Target, the Rieske iron-sulfur subunit of the Streptomyces cytochrome bc1 complex: MSGSDDLRRRTVLRGAALTPVAGLALTGCAGAEDDRDSSSGTPQPGTALGPESDVPAGGSKVFDQQKVVVSRTEDGALKAWSTVCTHAGCVMTQLEGTTITCGCHGSRFDAANGQVLNPPATVPLTEVPVKVENGKIVTAEAS

Starting design, a 79-residue minibinder: MTLEELKEESYRKAEEKEGDEAMIYWYQYGAILNLEKYRESSDPKKRERLLRNLEYQIEQLYKYGRGEFAERMIEEIKQ

Co-folded model of the target and the binder:
């Protein structure tokens, strides 16, 4: 019978880092996923993505460093979504028009509204609030 | 059935069926996968994301008449 959690993980491999975040009520421990599976898929508020002119009306653009895809509606509104695929956590970079495709298992999403177009993913993308400041797209606080 | 057996069956049926019926099995498969990843991860932000995904899938399972499956997922999260 495997008993408790990770107490048997006595490798000390990660050093003292195992304890730093233990105090957060909504947090557990650091993940073991590779670098491309972002733990949240959303950057901190106040993160600049790039010029708003990079996203024309009816278009979309992936901002790879921040793992965000931004789309602009025909009436000019910007919408942004995490590029972390909701199926298995792969980071998506394949964008054709407003369709973003996961290279791991072929899930597809509509970058305009975050909705699933093709399985195996079944959950819409997480929205990343954004705004325009001084001609730049910047992540914002969730309301 | 075990969660692994349910996952394999759900995946097989998701590929076999069409339309809404296939999507039901994709929700079942996805819920089990998210539960497994949730149990395996110690990263709090990843666990939060996986729970959010799982809650959405559970909601869809209720909507599509798979309440017993949904309730099993809820019970498994608590353990």
């Amino acid at each position: 019978m495997s008993g408790s959690d990770d107490l048997r993980r006595r490798t000390v491999l990660r050093g003292a880092a195992l304890t730093p975040v233990a105090g957060l009520a909504l947090t557990g421990c650091a993940g073991a996923e590779d670098d491309r599976d972002s733990s949240s898929g959303t950057p901190q508020p106040g993160t600049a993505l790039g010029p708003e002119s990079d996203v024309p009306a009816g278009g979309s653009k992936v901002f790879d460093q921040q793992k965000v895809v931004v789309s602009r509606t025909e009436d000019g509104a910007l919408k942004a979504w995490s590029t972390v695929c909701t199926h298995a956590g792969c980071v998506m970079t394949q964008l054709e028009g407003t369709t973003i495709t996961c290279g791991c298992h072929g899930s597809r999403f509509d970058a305009a509204n975050g909705q699933v177009l093709n399985p195996p993913a079944t959950v819409p993308l997480t929205e990343v609030p954004v705004k325009v400041e001084n001609g730049k797209i910047v992540t914002a606080e969730a309301s | 059935m075990t969660l692994e057996e349910l996952k394999e069956e759900s995946y097989r049926k998701a590929e076999e069926k069409e339309g809404d019926e296939a999507m039901i099995y994709w929700y079942q498969y996805g819920a089990i996968l998210n539960l497994e990843k949730y149990r395996e991860s110690s990263d709090p932000k990843k666990r939060e994301r996986l729970l959010r995904n799982l809650e959405y899938q559970i909601e869809q399972l209720y909507k599509y008449g798979r309440g017993e499956f949904a309730e099993r997922m809820i019970e498994e999260i608590k353990q």

The binder initially sets its second and third helices against target loops carrying His87, Ala88 and Pro119 to Pro124, and also reaches the target's Asp37 to Ser40. All structures here are predictions, and every binding outcome is computed from them rather than measured. Each round alters the baseline, the best design so far.

## Round 1

Binder Tyr29 grazes the target's His87, while Pro44 has no steady contact. What does Y29L/P44E do?

The pair is predicted to diminish binding sharply. The binder docks differently, and neither new residue holds the target. Leucine may be too short to reach the histidine.

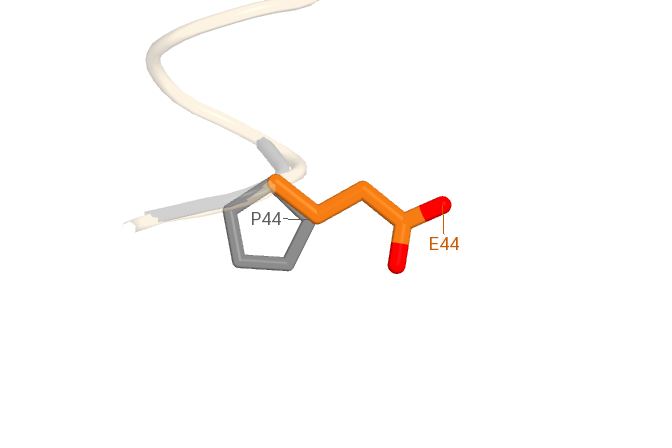
P44E, with no target residue nearby; close-ups show old side chains in gray, new ones in orange and target residues in blue. Each close-up shows one of several predicted models, with close polar atoms joined by dashes; the description keeps to bonds found in a majority of the models.

## Round 2

Binder Leu33 rests against the target's His87, and Asp43 hydrogen-bonds to its Ser39. How does L33F/D43Q fare?

The modelled interaction gets stronger, and this becomes the baseline. Phe33 covers the target's His87 and Ala88, while Gln43 loses its partner. Binder Tyr29 now hydrogen-bonds to target His87, and Asn53 to the backbone of target Thr86, though Lys37 and Lys46 lose contacts. The broad ring plausibly seats this loop better, but neither replacement is tested alone.

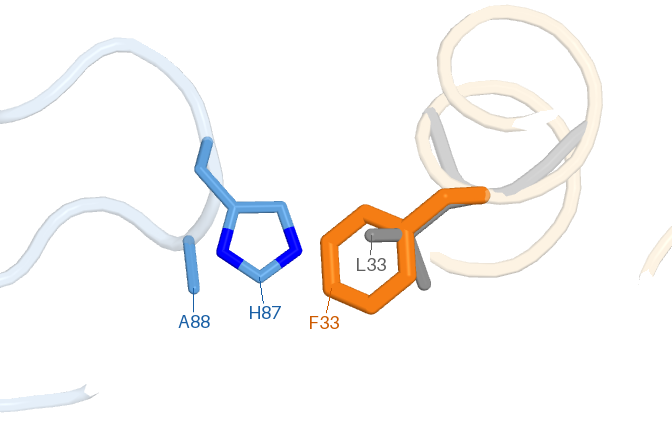
L33F beside target His87 and Ala88.

## Round 3

Binder Trp26 lies on the target's Pro119 and Pro120, Arg49 brushes its Val84 and Gly89, and Tyr64 is free. What follows from W26N/R49M/Y64I?

The trio is predicted to destabilize the complex severely, leaving no reliable placement. Aromatic rings stack well on prolines, so losing tryptophan is one suspect; losing arginine is another.

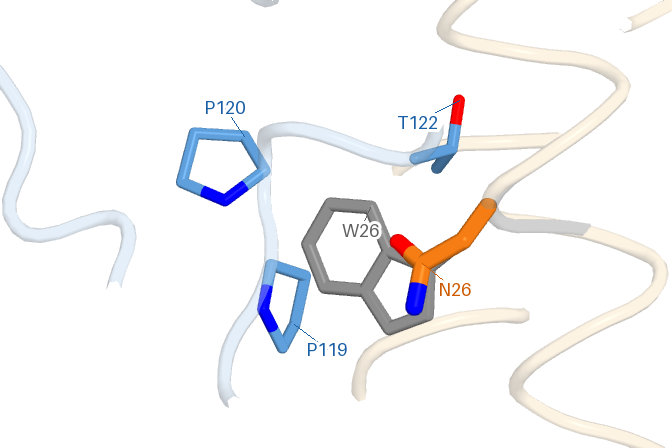
W26N near target Pro119, Pro120 and Thr122.

## Round 4

Binder Leu51 and Ile58 have no lasting contacts, and Arg52 skims the target's Thr126. Does L51F/R52N/I58V matter?

Predicted binding hardly moves, and the baseline stays. Asn52 is unpaired, but Phe51 meets the target's Leu13, Arg14 and Ala17, and Val58 its Leu13. Binder Glu55 and Glu59 form salt bridges to target Arg14 and Arg10. These additions bring no net benefit.

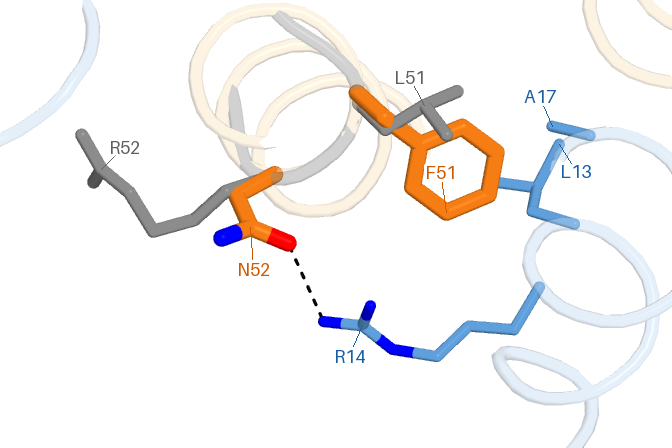
L51F/R52N with target Leu13, Arg14 and Ala17.

## Round 5

Binder Ser42 has no partner, and Lys46 just reaches the target's Asp35. What about S42L/K46R?

The modelled interaction is essentially unchanged, so neither is kept. Leu42 stays free, and Arg46 forms a salt bridge with target Asp37, perhaps too exposed to add much.

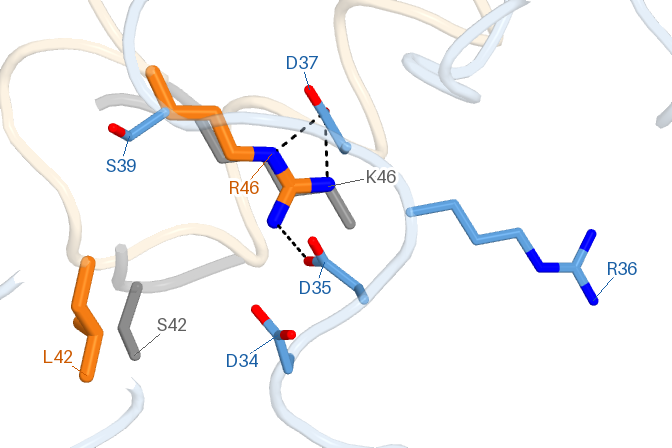
S42L/K46R by target Asp35, Asp37 and Ser39.

## Round 6

Binder Tyr56 lies against the target's Val123 and Pro124, Arg49 lightly touches its Val84 and Gly89, and Glu48 is unengaged. How does E48K/R49K/Y56H turn out?

Predicted binding falls steeply, and no dependable pose emerges. The smaller, more polar histidine may cover that nonpolar patch poorly, though the other replacements could be responsible.

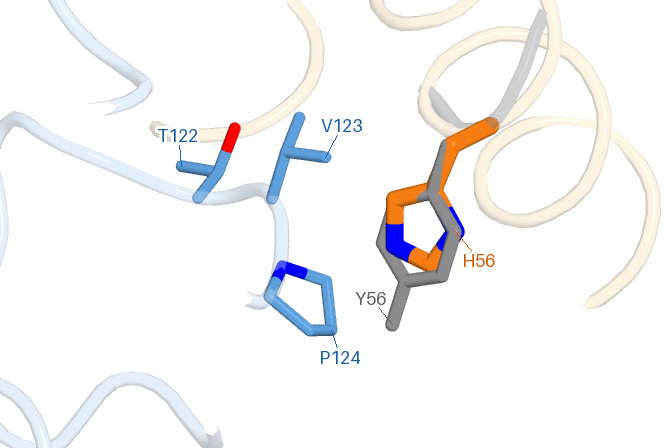
Y56H near target Thr122, Val123 and Pro124.

## Round 7

Binder Lys46 grazes the target's Asp35, and Arg47 holds nothing. What comes of K46R/R47M?

Predicted binding stays level, and the baseline stands. Arg46 only brushes target Asp37 and Met47 finds no partner, so the earlier salt bridge seems easily lost.

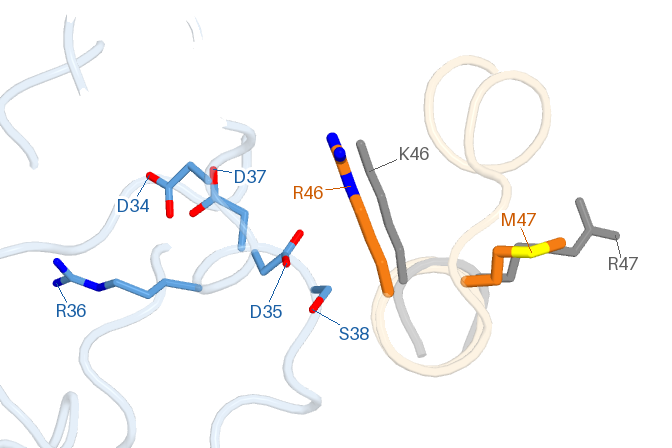
K46R/R47M by target Asp34 through Ser38.

## Round 8

Binder Tyr27 leans on the target's Thr122, Arg49 skims its Val84 and Gly89, and Glu55 is free. What is the effect of Y27Q/R49K/E55Y?

The modelled interaction gets much weaker. Gln27 adds a hydrogen bond to target Thr122, Lys49 drifts toward target Ser40, and Tyr55 is unpaired. Binder Tyr29 and Asn53 lose their hydrogen bonds. Lysine keeps the charge at 49 but lacks arginine's flat, branched tip, which may matter here.

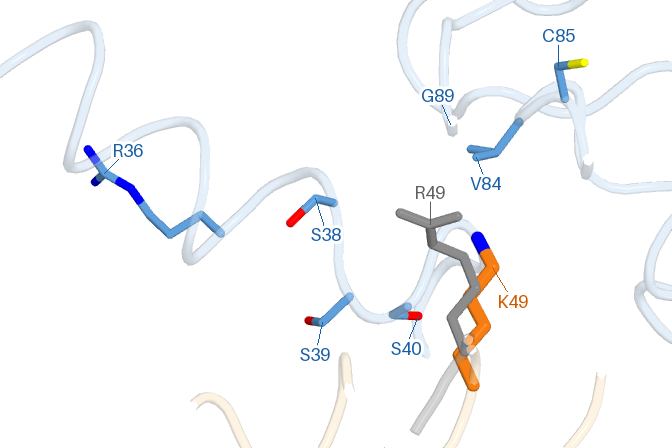
R49K amid target Ser40, Val84 and Gly89.

## Round 9

Binder Phe33 covers the target's His87 and Ala88, while Asn53 bonds to its Thr86 backbone and touches its Val123. Where does F33N/N53L lead?

It is predicted to destabilize the complex greatly, with no trustworthy docking. Asparagine offers little nonpolar surface and leucine's side chain cannot hydrogen-bond, so two holds on one loop probably go together.

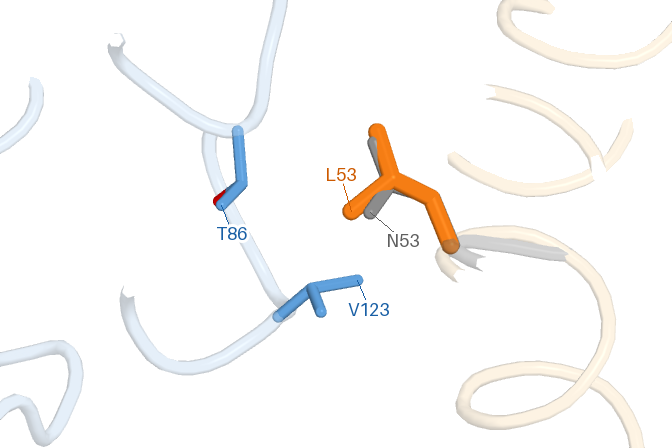
N53L near target Thr86 and Val123.

## Round 10

Binder Ser41 has no regular contact, and Lys46 brushes the target's Asp35. What happens with S41T/K46R?

The pair is predicted to boost binding and becomes the baseline. Thr41 is unpaired and Arg46 only grazes target Ser39, so these contacts do not explain the gain. K46R was neutral in other company, hinting that threonine helps shape the binder's loop.

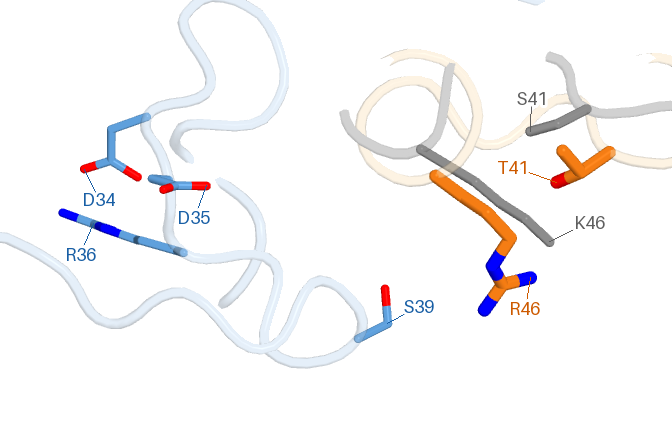
S41T/K46R by target Asp35, Arg36 and Ser39.

## Round 11

Neither Arg47 nor Arg66 of the binder holds the target. Does R47M/R66W make a difference?

The modelled interaction is about as strong as before, and the baseline remains. Neither new residue finds the target, so the added nonpolar surface apparently goes unused.

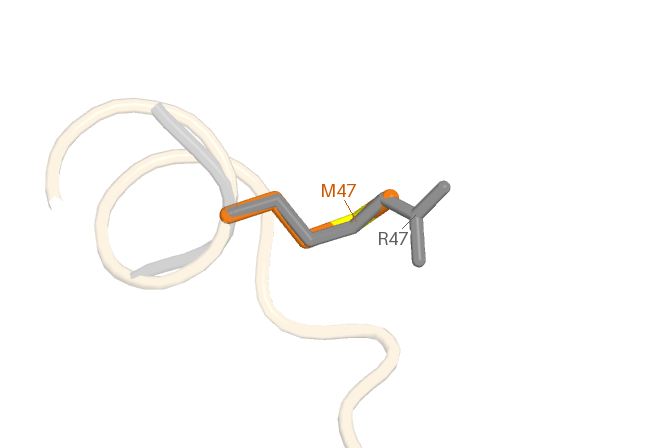
R47M, with no target residue close enough to draw.

## Round 12

Binder Phe33 spans the target's His87 and Ala88, and Arg49 now rests on its Val84. How does F33Y/R49L do?

A large drop in binding is predicted. Tyr33 retains only target Ala88, and Leu49 moves to target Ser40. Every variant lacking Arg49 has fared badly, suggesting it matters, although it never changes alone.

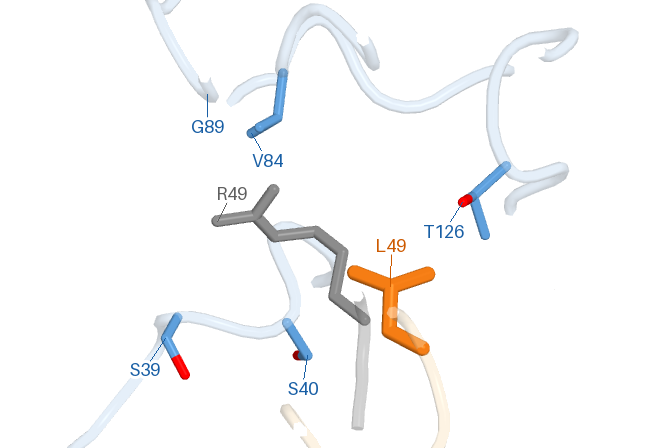
R49L with target Ser40, Val84 and Gly89.

## Round 13

Binder Tyr27 touches the target's Thr122, and Lys45 its Asp37. What does Y27A/K45R bring?

Predicted stability holds steady, and the baseline is retained. Ala27 still touches target Thr122, and Arg45 meets target Ser40. Binder Met23 and Gln60 gain contacts around Thr122, possibly offsetting the missing ring and Tyr29's lost hydrogen bond.

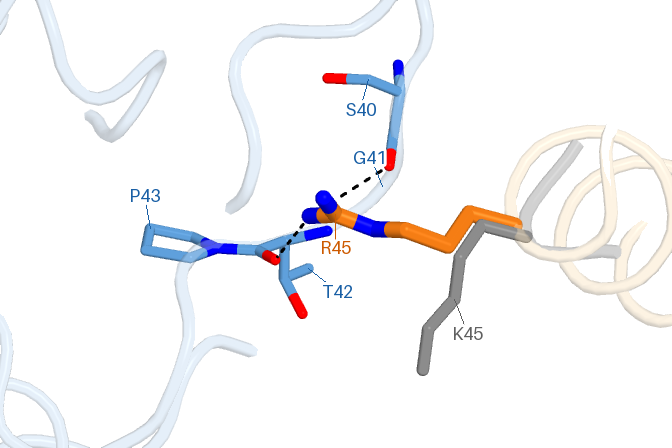
K45R beside target Ser40 through Pro43.

## Round 14

Binder Phe33 sits on the target's His87 and Ala88, and Tyr56 on its Val123 and Pro124. What if a hydroxyl changes places, through F33Y/Y56F?

The modelled interaction gets weaker. Phe56 keeps both partners, but Tyr33 again loses target His87, and binder Arg49 leaves target Val84. The added hydroxyl at 33 is the likelier cause.

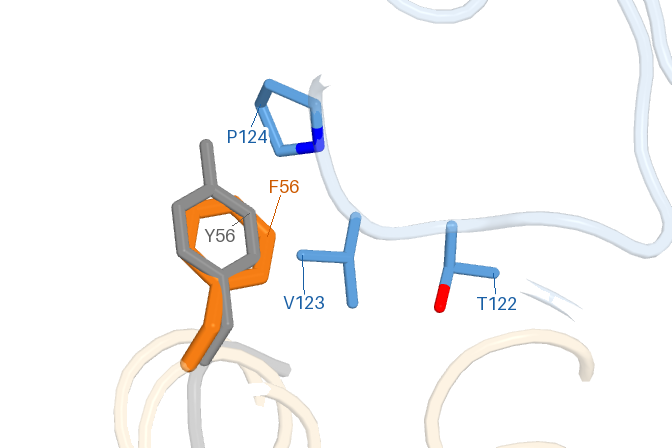
Y56F against target Thr122, Val123 and Pro124.

## Round 15

Binder Trp26 covers the target's Pro119 and Pro120, and Phe33 its His87 and Ala88. What results from W26H/F33I?

Binding is predicted to diminish drastically, and the pose becomes uncertain. Both side chains shrink, probably leaving too little flat surface against these loops.

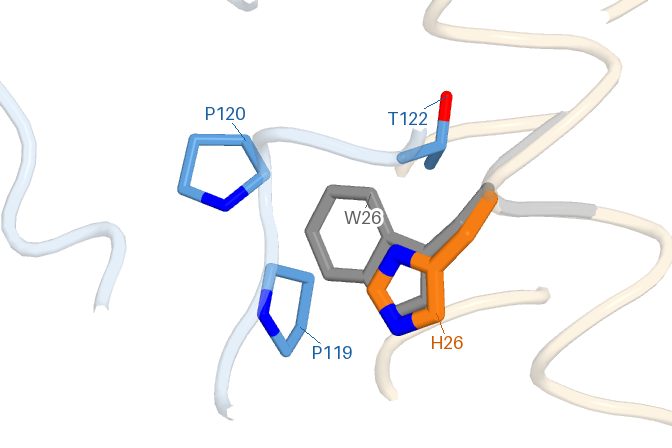
W26H near target Pro119, Pro120 and Thr122.

## Round 16

Binder Tyr29 hydrogen-bonds to the target's His87, and Arg46 skims its Ser39. How does Y29R/R46V compare?

The pair is predicted to destabilize the complex. Neither new residue keeps a contact, and binder Arg49 slips off target Val84. Flexible arginine may be unable to position a bond as tyrosine's rigid ring does.

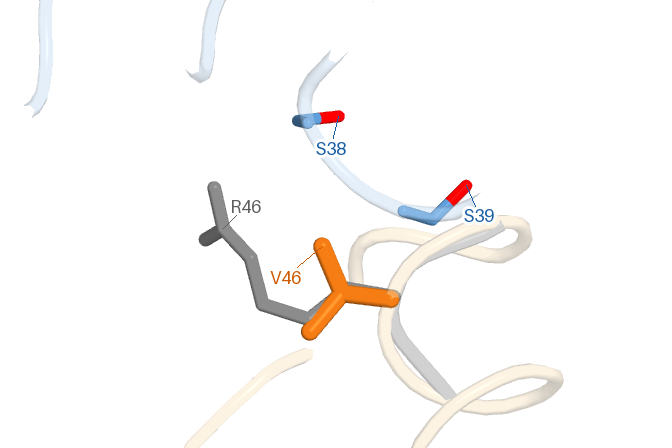
R46V near target Ser38 and Ser39.

## Round 17

Binder Tyr27 meets the target's Thr122, and Phe33 its His87 and Ala88. What do we get from Y27L/F33E?

Modelled binding weakens. Leu27 keeps its contact and Glu33 hydrogen-bonds to target His87, but binder Tyr29 and Asn53 lose their hydrogen bonds and Arg49 its packing. One polar link seems a poor substitute for the ring.

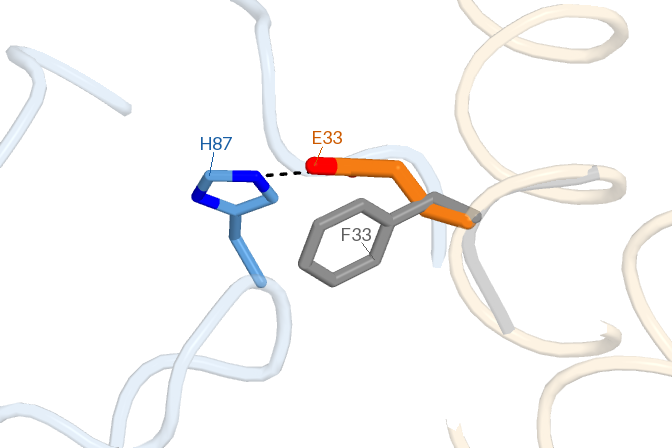
F33E beside target His87.

## Round 18

Binder Glu40, Ser42 and Arg47 all lack steady contacts. What does E40K/S42L/R47M change?

The trio is predicted to stabilize the complex and becomes the baseline. None of the new residues holds the target, but binder Lys37 gains a salt bridge to target Asp37 and a hydrogen bond to the backbone of target Ala88. Removing the nearby glutamate may free that lysine, though E40K is never isolated.

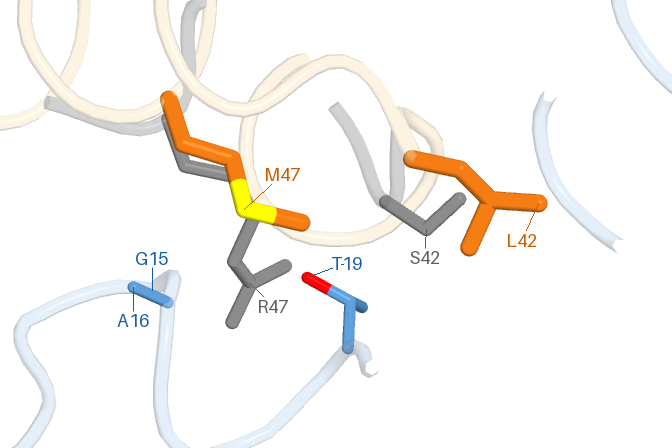
S42L/R47M near target Gly15, Ala16 and Thr19.

## Round 19

Binder Tyr29 bonds to the target's His87, and Tyr38 brushes its Leu13 to Gly15. What is the outcome of Y29F/Y38R?

The modelled interaction gets far weaker. Phe29, lacking the hydroxyl, only grazes target His87, and Arg38 is unpaired. Binder Lys37 stops packing against target Asp37, and Arg52 loses a hydrogen bond to target Thr126. The hydroxyl probably matters, but Y38R may share the blame.

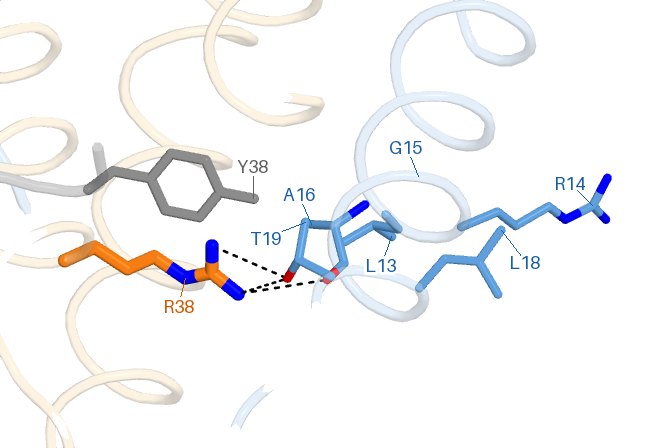
Y38R near target Leu13, Arg14 and Gly15.

## The resulting design

The best design comes from round 18 and carries L33F/E40K/S41T/S42L/D43Q/K46R/R47M. It is predicted to bind far more strongly than the start, with a confidently modelled interface.

Its sequence: MTLEELKEESYRKAEEKEGDEAMIYWYQYGAIFNLEKYRKTLQPKRMERLLRNLEYQIEQLYKYGRGEFAERMIEEIKQ

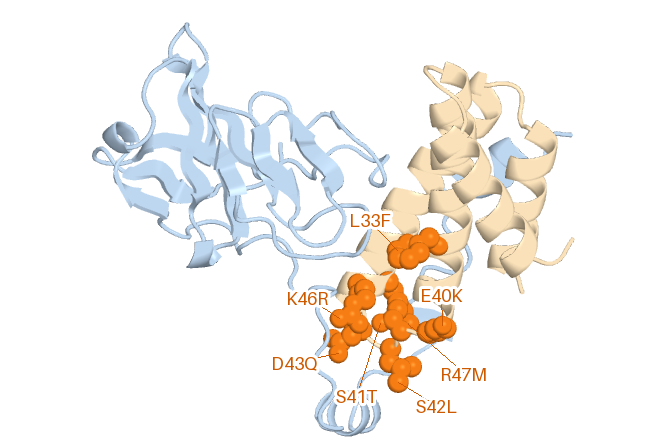
The final complex, with the target pale blue, the binder pale orange and changed side chains as orange spheres.

The predictions favor aromatic side chains on the target's loops: Trp26 on its Pro119 and Pro120, Phe33 on its His87 and Ala88, and Tyr56 on its Val123 and Pro124. Position 27 appears more tolerant. Around these, the binder supplies hydrogen bonds from Tyr29 to target His87, Asn53 to the target's Thr86 backbone, Gln57 to target Thr122 and Arg52 to target Thr126. Positive side chains suit the target's Asp37, which pairs with binder Lys37, Arg46 and Arg49.

Since replacements always come in groups, each preference is an inference. The predictions argue against shrinking Trp26, making position 33 smaller or more polar, and giving up Tyr29 or Arg49. They offer little reward for extra contacts around the target's Arg10 to Ala17.